# Antibody Fv designs against Holo from an unclassified Streptomyces

Target, Holo: MSRPVTQVKEWILRRHPDRSDIPADLDLIENRLIDSLAFAEFLFLLEELSGRSIDRDNLQVDDFRTLTSIEEKFLGVVAR

Starting Fv, with heavy (HC) and light (LC) chains each numbered sequentially: VH: QVQLQHSGGGLEQPGGSLRISCAASGFTVDDVDMSWVRQAPGKGLQWVSTINAIFNYIHYADSVRGRFTVSRDTSKNMVYLQMNSLRVEDTALYYCVKEDESGEFWGQGTLVTVSS VL: DIQMTQSPATLSVSPGETVTLSCRASQSIDRGVAWYRHKAGQAPMILVSGASNLASGAPARFSGSGYGTEFTLTITSLQSEDFAVYYCLQTLESPPTFGQGTKVEVK

Predicted complex (target, then binder):
């Protein structure tokens, strides 16, 4: 299995075939790489990869700005 | 059917303020990213701003940052561009644009003229 | 910011001809290019996205290609509505930036 953050990158890239890669520090929000129509699926992916619930009523834009921020905020390894 | 209806254009003096509007039908403005693009007379197209649907985060072109503000009114299904500290170079035809995975739709634009 | 440079600035052609318009990016943008047709008095119309994907509702006579820094739009069998200004747009990195336009006019 690839690292969780790599699976997040691949999920985003499948929806944006006009680019071949996403640097870890690229601003995903300003570059419109997190689609509003697919955002619920994106949150579900993060919950599945982390094994934790995400509080959908208190989302902060800065937690989603980069792959690095997403990894730090959401993708710690959780024993099940 | 998607429609974008512009209003609020007109003539202003440098340093003045003007609000232009885009009324949407056929979709909810909160569900998609919305953009403003402008074209000065005899010039090409220039992106002005985009409001992100998920976080209501707004990204502005450097030439307008601090002077222009984008907002939405969900109850009226409208997008606004508040333009303050207007300059002659802000003279342009302003388009609102709906952008999502399914496609892209442009309004017909409203003219803003800034002159002494 | 990424600069998009279009050529030629003006192209004089006859109806029914096939033409190719060019767009160059100041740095690699992979396939992050869209093409627009803009007739005076009308809203711009998207023709191609992702360098080569024909947009919904765009006529089949339009096709795009390119990768990296060099991109083209080809129009086969020009119709009367195709005499207009064409813009390329890069969307790979913010801020999105348009080329300066190519005017296609009747000979």
């Amino acid at each position: 299995m690839s690292r969780p953050v790599t699976q997040v990158k691949e999920w985003i890239l499948r929806r944006h075939p006009d680019r071949s890669d996403i640097p870890a520090d690229l601003d995903l929000i300003e570059n419109r790489l997190i689609d509003s129509l697919a955002f619920a699926e994106f949150l579900f992916l993060l919950e599945e990869l982390s094994g934790r619930s995400i509080d959908r009523d208190n989302l902060q834009v800065d937690d989603f700005r980069t792959l690095t921020s997403i990894e730090e905020k959401f993708l710690g390894v959780v024993a099940r | 059917q998607v429609q974008l209806q512009h209003s609020g254009g007109g003539l202003e003096q440098p340093g003045g303020s003007l609000r232009i509007s885009c009324a949407a039908s056929g979709f909810t403005v909160d569900d998609v990213d919305m953009s403003w693009v402008r074209q000065a007379p005899g010039k090409g197209l220039q992106w002005v701003s985009t409001i992100n649907a998920i976080f209501n985060y707004i990204h502005y072109a450097d030439s307008v940052r601090g002077r222009f503000t984008v907002s939405r009114d969900t109850s009226k299904n409208m997008v606004y561009l508040q333009m303050n500290s207007l300059r002659v170079e802000d003279t342009a035809l302003y388009y609102c644009v709906k952008e999502d995975e399914s496609g892209e739709f442009w309004g017909q634009g409203t003219l803003v003229t800034v002159s002494s | 910011d990424i600069q998009m440079t279009q050529s030629p600035a003006t192209l004089s052609v006859s109806p029914g001809e096939t033409v190719t318009l060019s767009c160059r990016a100041s740095q690699s943008i992979d396939r992050g290019v869209a093409w627009y047709r803009h007739k005076a008095g009308q809203a711009p119309m998207i023709l191609v996205s992702g360098a080569s994907n024909l947009a919904s509702g765009a006529p089949a006579r339009f096709s795009g290609s390119g990768y990296g820094t060099e991109f083209t739009l080809t129009i086969t069998s020009l119709q009367s509505e195709d005499f207009a200004v064409y813009y390329c747009l890069q969307t790979l990195e913010s801020p999105p930036t348009f080329g300066q336009g190519t005017k296609v006019e009747v000979k």

All structures and binding effects described here were predicted by computation, not measured experimentally.

## Leucine in place of HC Ile54

With leucine in place of HC Ile54, the mutant ranked far higher than the starting design and was carried forward. Both side chains lay against target Ile34, Ser36 and Phe39, but nearby HC Asn52 now hydrogen-bonded to the target Ile29 backbone, while HC Asp31 lost its bond to target Ser36. Leucine branches farther from the backbone, which may have let this loop settle more comfortably.

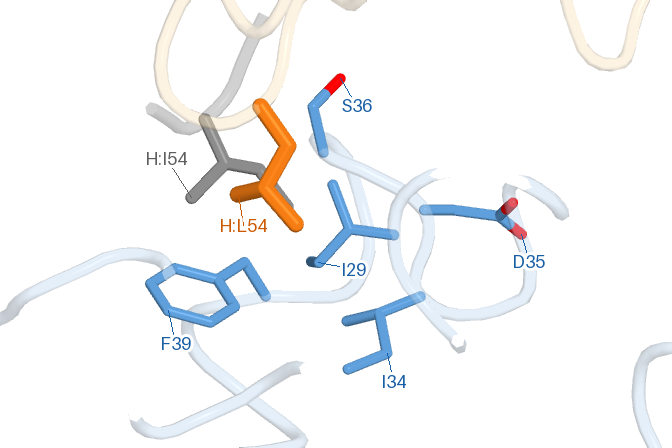
Leucine in place of HC Ile54 near target Ile34, Ser36 and Phe39, with the old side chain gray, the new one orange and target residues blue. Here and below, any dashes link polar atoms that lie close in one sampled model; the discussion ignores those that don't recur across predictions.

## Asparagine in place of HC Leu54

Asparagine in place of HC Leu54 gave a much poorer predicted binder than the best design so far. Of leucine's partners it kept only target Phe39, and the HC Asn52 hydrogen bond disappeared. A polar amide probably suited this largely hydrophobic patch badly.

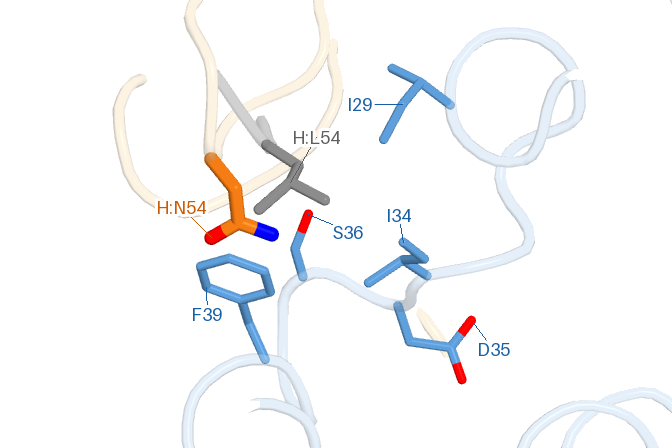
Asparagine in place of HC Leu54, with target Ile34, Ser36 and Phe39.

## Glycine in place of HC Ala53, phenylalanine in place of HC Tyr57

Glycine at HC 53 with phenylalanine at HC 57 ranked far lower, and the complex could not be modelled reliably. Alanine had only grazed target Ser36, whereas tyrosine had hydrogen-bonded to target Glu30 and Arg65. Either the missing hydroxyl or glycine's flexibility could have been responsible.

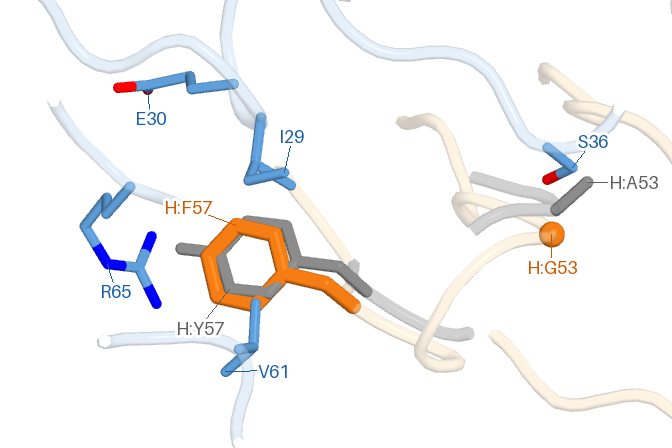
Glycine at HC 53 and phenylalanine at HC 57, with target Glu30, Ser36 and Arg65.

## Aspartate in place of HC Leu54

Aspartate in place of HC Leu54 was predicted to be very harmful. No dependable binding geometry emerged, but burying a charge against target Ile34 and Phe39 would be expected to cost much.

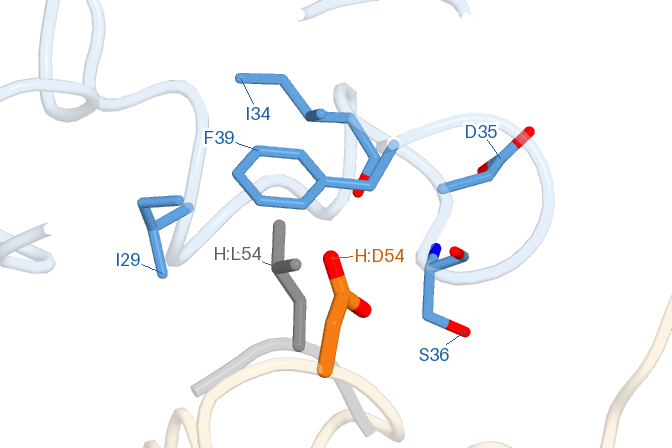
Aspartate in place of HC Leu54, overlaid on the earlier pose beside target Ile34 and Phe39.

## Alanine in place of LC Gly32, phenylalanine in place of LC Leu92

The mutant with alanine at LC 32 and phenylalanine at LC 92 ranked higher and became the best design so far. Alanine, like glycine, only brushed target Asp18, and phenylalanine kept leucine's packing and backbone hydrogen bond with target Arg19. An aromatic ring can suit arginine, but these unchanged contacts did not explain the gain.

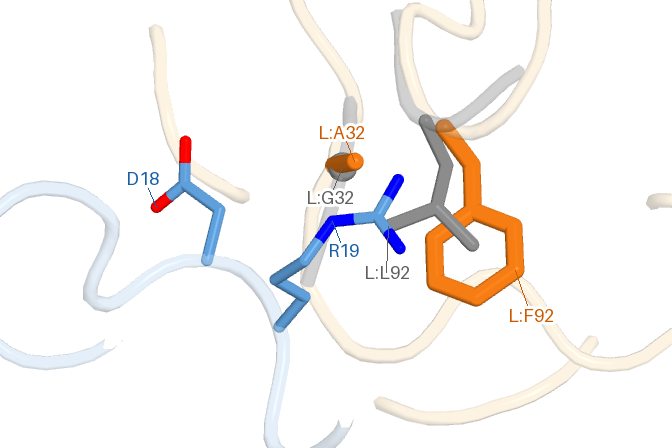
Alanine at LC 32 and phenylalanine at LC 92, with target Asp18 and Arg19.

## Arginine in place of HC Tyr57, phenylalanine in place of LC Glu93

Combining arginine at HC 57 with phenylalanine at LC 93 was predicted to be strongly harmful. Arginine still reached target Ile29 but lacked tyrosine's hydrogen bonds to target Glu30 and Arg65. Phenylalanine lost glutamate's contact with target Leu26, and the binder sat differently.

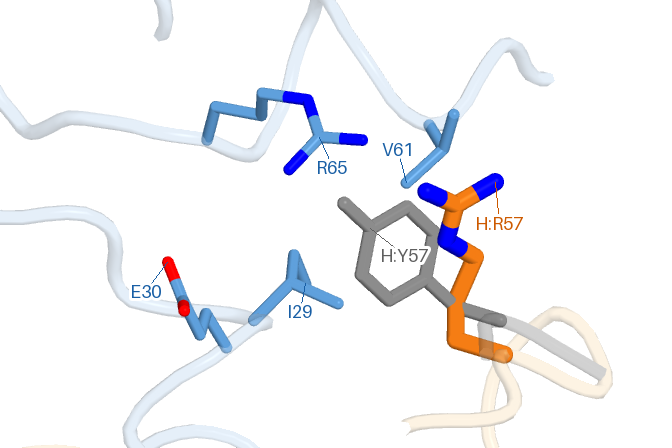
Arginine in place of HC Tyr57, with target Ile29, Glu30 and Arg65.

## Tyrosine in place of HC Asp33, proline in place of LC Phe92

Tyrosine at HC 33 and proline at LC 92 made a far poorer predicted binder, with an uncertain placement on the target. Tyrosine could not reproduce aspartate's salt bridge to target Arg32, and proline may have distorted the backbone that bonded to target Arg19.

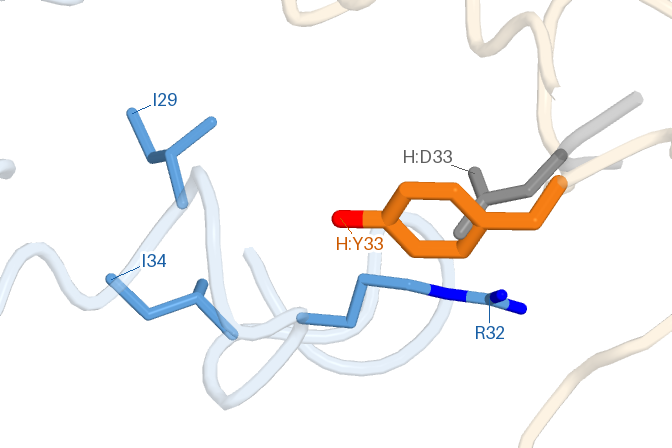
Tyrosine in place of HC Asp33, with target Ile29, Arg32 and Ile34.

## Leucine in place of HC Thr50, glutamine in place of LC Gly50

With leucine at HC 50 and glutamine at LC 50, the design ranked much lower and yielded no trustworthy complex. Threonine had rested against target Arg32, and glycine had skimmed target Asp18. Both replacements were larger, so crowding was a possible cause.

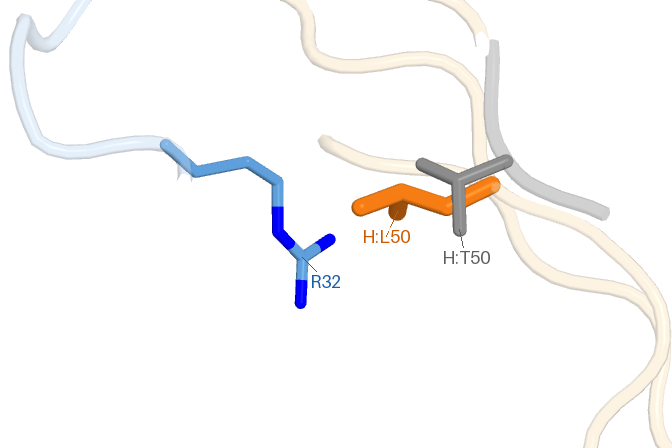
Leucine in place of HC Thr50, overlaid on the earlier pose beside target Arg32.

## Leucine in place of HC Phe55, asparagine in place of LC Ala32

Leucine at HC 55 plus asparagine at LC 32 ranked lower. Phenylalanine had spanned target Phe39, Leu59, Gln60, Val61 and Phe64, whereas leucine missed Gln60 and Phe64. Asparagine added a hydrogen bond to the target Asp18 backbone, which perhaps could not offset a less well-filled pocket.

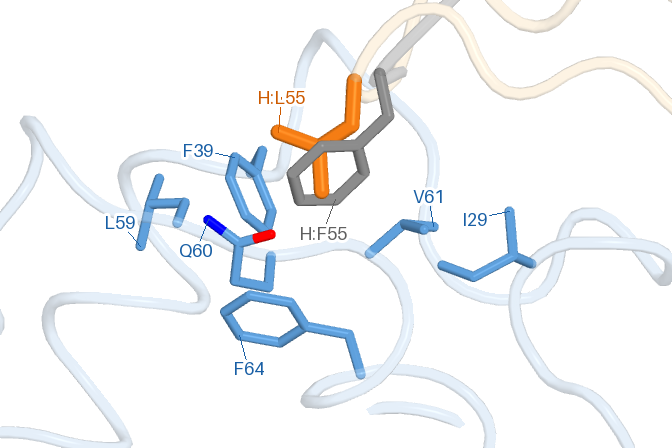
Leucine in place of HC Phe55, with target Phe39, Leu59, Gln60, Val61 and Phe64.

## Isoleucine in place of HC Leu54, leucine in place of LC Ala32

Restoring isoleucine at HC 54 alongside leucine at LC 32 was predicted to be very harmful. Isoleucine kept the same partners, and the new leucine met target Asp18 and Arg19. However, the binder moved and LC Arg31 lost its backbone bond to target Asp18. The reversal probably contributed, given the earlier comparison at HC 54.

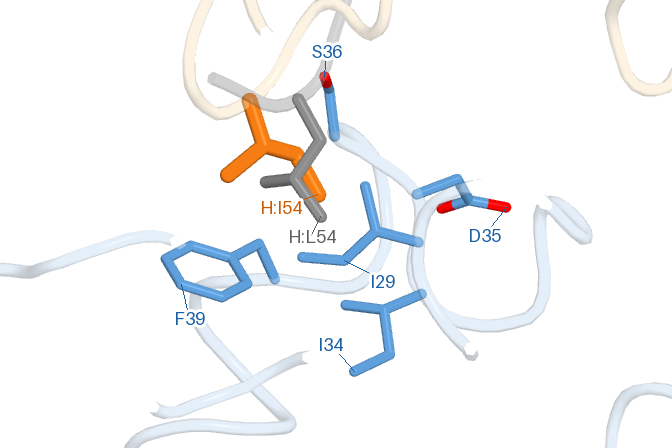
Isoleucine in place of HC Leu54, with target Ile34, Ser36 and Phe39.

## Tyrosine in place of HC Asp33, glycine in place of HC Ala53

The mutant carrying tyrosine at HC 33 and glycine at HC 53 ranked far lower. Tyrosine hydrogen-bonded to the backbone of target Ile29 and Ile34 but gave up the salt bridge to target Arg32. Glycine lost alanine's light touch on target Ser36, and HC Leu54 parted from target Ile34. The new bonds apparently did not compensate.

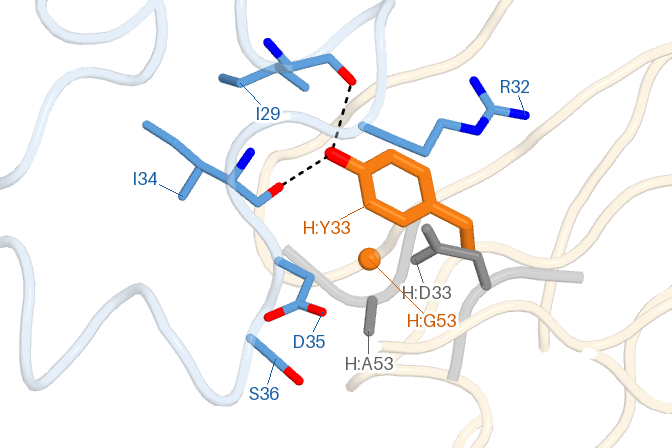
Tyrosine at HC 33 and glycine at HC 53, with target Ile29, Arg32, Ile34 and Ser36.

## Leucine in place of HC Phe55, threonine in place of HC Tyr57

Leucine at HC 55 with threonine at HC 57 produced a poorer predicted binder. Leucine retained only target Leu59 and Val61, and threonine only target Ile29. The smaller side chains seemed unable to cover the surface that the rings had occupied.

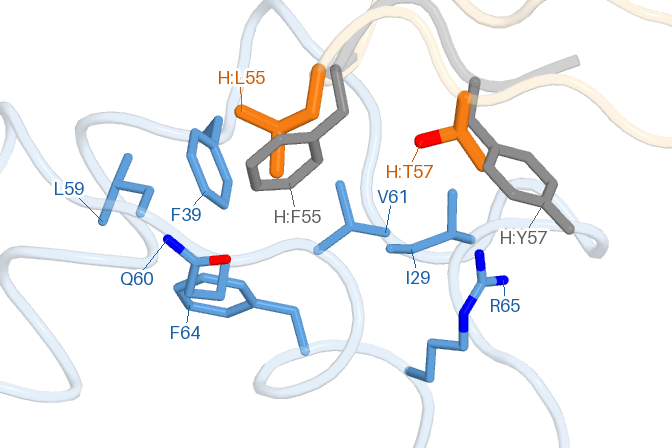
Leucine at HC 55 and threonine at HC 57, with target Ile29, Phe39, Leu59, Val61 and Arg65.

## Leucine in place of HC Asn52, serine in place of HC Ile58

Leucine at HC 52 and serine at HC 58 were together predicted to be helpful, and both were carried forward. Leucine traded asparagine's hydrogen bond to the target Ile29 backbone for nonpolar contact with that residue, while staying against target Arg32. Neither residue at HC 58 consistently reached the target. Better hydrophobic packing was a plausible cause, though the changes were not tested separately.

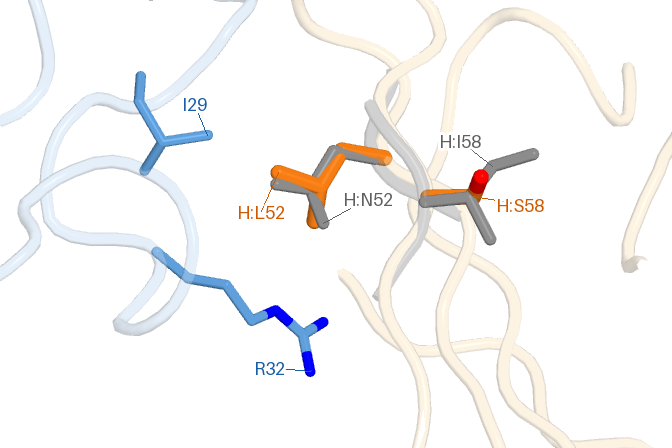
Leucine at HC 52 and serine at HC 58, with target Ile29 and Arg32.

## Arginine in place of HC Tyr57

On its own, arginine in place of HC Tyr57 ranked lower than the best design so far. It kept contact with target Val61 but lost target Ile29 and the hydrogen bonds to target Glu30 and Arg65. Its positive charge also lay near Arg65, probably adding repulsion.

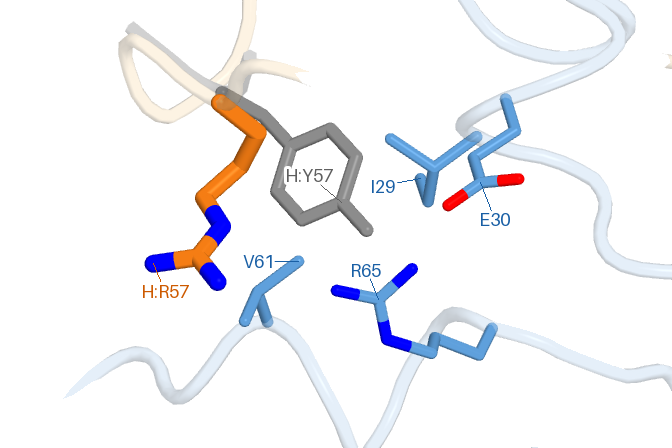
Arginine in place of HC Tyr57, with target Ile29, Glu30, Val61 and Arg65.

## Glutamine in place of LC Gly50, tyrosine in place of LC Phe92

Glutamine at LC 50 with tyrosine at LC 92 was predicted to be harmless, but offered no gain and was not kept. Glutamine made fuller contact with target Asp18, and tyrosine preserved the interactions with target Arg19. This tolerance suggested that HC Leu50 had been the likelier problem in glutamine's earlier pairing.

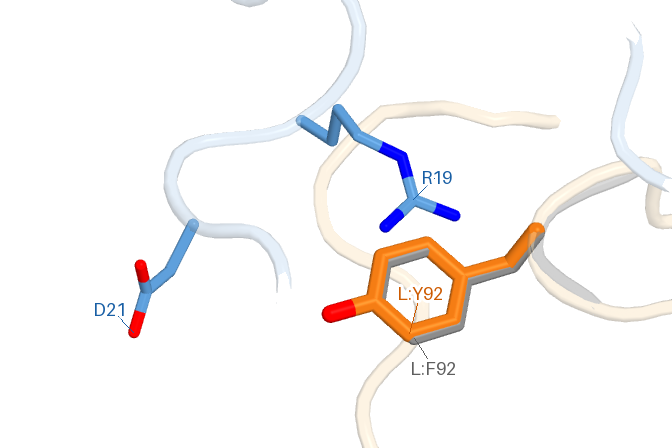
Tyrosine in place of LC Phe92, with target Arg19 and Asp21.

## Glutamate in place of LC Asp30, tyrosine in place of LC Arg31

With glutamate at LC 30 and tyrosine at LC 31, the mutant ranked about level, and neither change was retained. Glutamate preserved aspartate's hydrogen bonds to target Ser20. The bond from LC 31 to target Asp18 joined the two backbones, which may explain why it survived a different side chain.

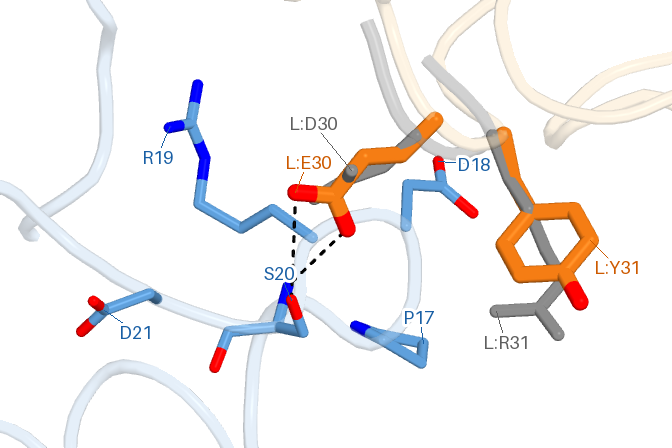
Glutamate at LC 30 and tyrosine at LC 31, with target Asp18, Arg19 and Ser20.

## Tyrosine in place of HC Phe55, phenylalanine in place of LC Asp30

Tyrosine at HC 55 and phenylalanine at LC 30 gave a much poorer predicted binder. Tyrosine lost target Leu59 and Gln60, perhaps because its hydroxyl fitted the pocket badly. Phenylalanine lay against target Arg19 and Ser20 but lacked aspartate's hydrogen bonds.

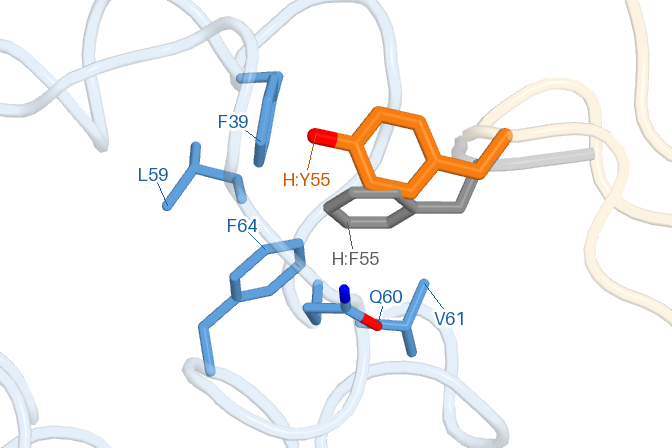
Tyrosine in place of HC Phe55, with target Phe39, Leu59, Gln60, Val61 and Phe64.

## Glutamate in place of HC Leu54, asparagine in place of HC His59

Glutamate at HC 54 together with asparagine at HC 59 ranked far lower. Glutamate lost target Ile34, consistent with the other polar residues tried there. Asparagine scarcely reached target Glu30, which histidine had contacted, and HC Tyr57 also let go of Glu30.

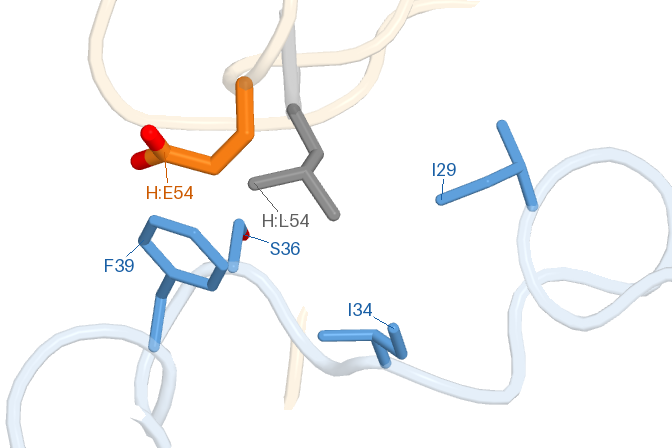
Glutamate in place of HC Leu54, with target Ile34, Ser36 and Phe39.

## Final design and target preferences

The best design overall carried the new residues HC Leu52, Leu54 and Ser58 and LC Ala32 and Phe92. It ranked far higher than the start, and its interface was modelled with confidence.

Final sequence: VH: QVQLQHSGGGLEQPGGSLRISCAASGFTVDDVDMSWVRQAPGKGLQWVSTILALFNYSHYADSVRGRFTVSRDTSKNMVYLQMNSLRVEDTALYYCVKEDESGEFWGQGTLVTVSS VL: DIQMTQSPATLSVSPGETVTLSCRASQSIDRAVAWYRHKAGQAPMILVSGASNLASGAPARFSGSGYGTEFTLTITSLQSEDFAVYYCLQTFESPPTFGQGTKVEVK

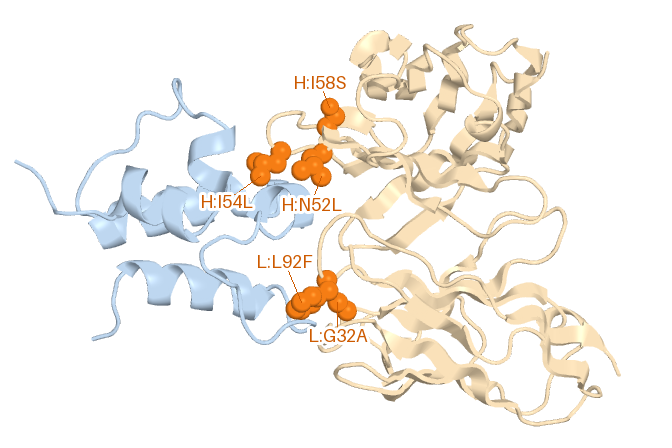
The final complex, with the target pale blue, the binder pale orange and side chains that differ from the start as orange spheres.

The predictions favored a hydrophobic second HC loop: leucine at 54 against target Ile34 and Phe39, phenylalanine at 55 between target Phe39, Leu59, Val61 and Phe64, and probably leucine at 52 against target Ile29. Polar partners appeared to matter around this core, with HC Tyr57 bonding to target Glu30 and Arg65, HC Asp33 and Glu99 pairing with target Arg32, and an acidic LC 30 bonding to target Ser20. An aromatic ring at LC 92 seemed to suit target Arg19.

The predictions argued most clearly against isoleucine or polar residues at HC 54 and arginine at HC 57. Evidence from paired changes only also disfavored replacing HC Asp33, Thr50, Ala53 or Phe55.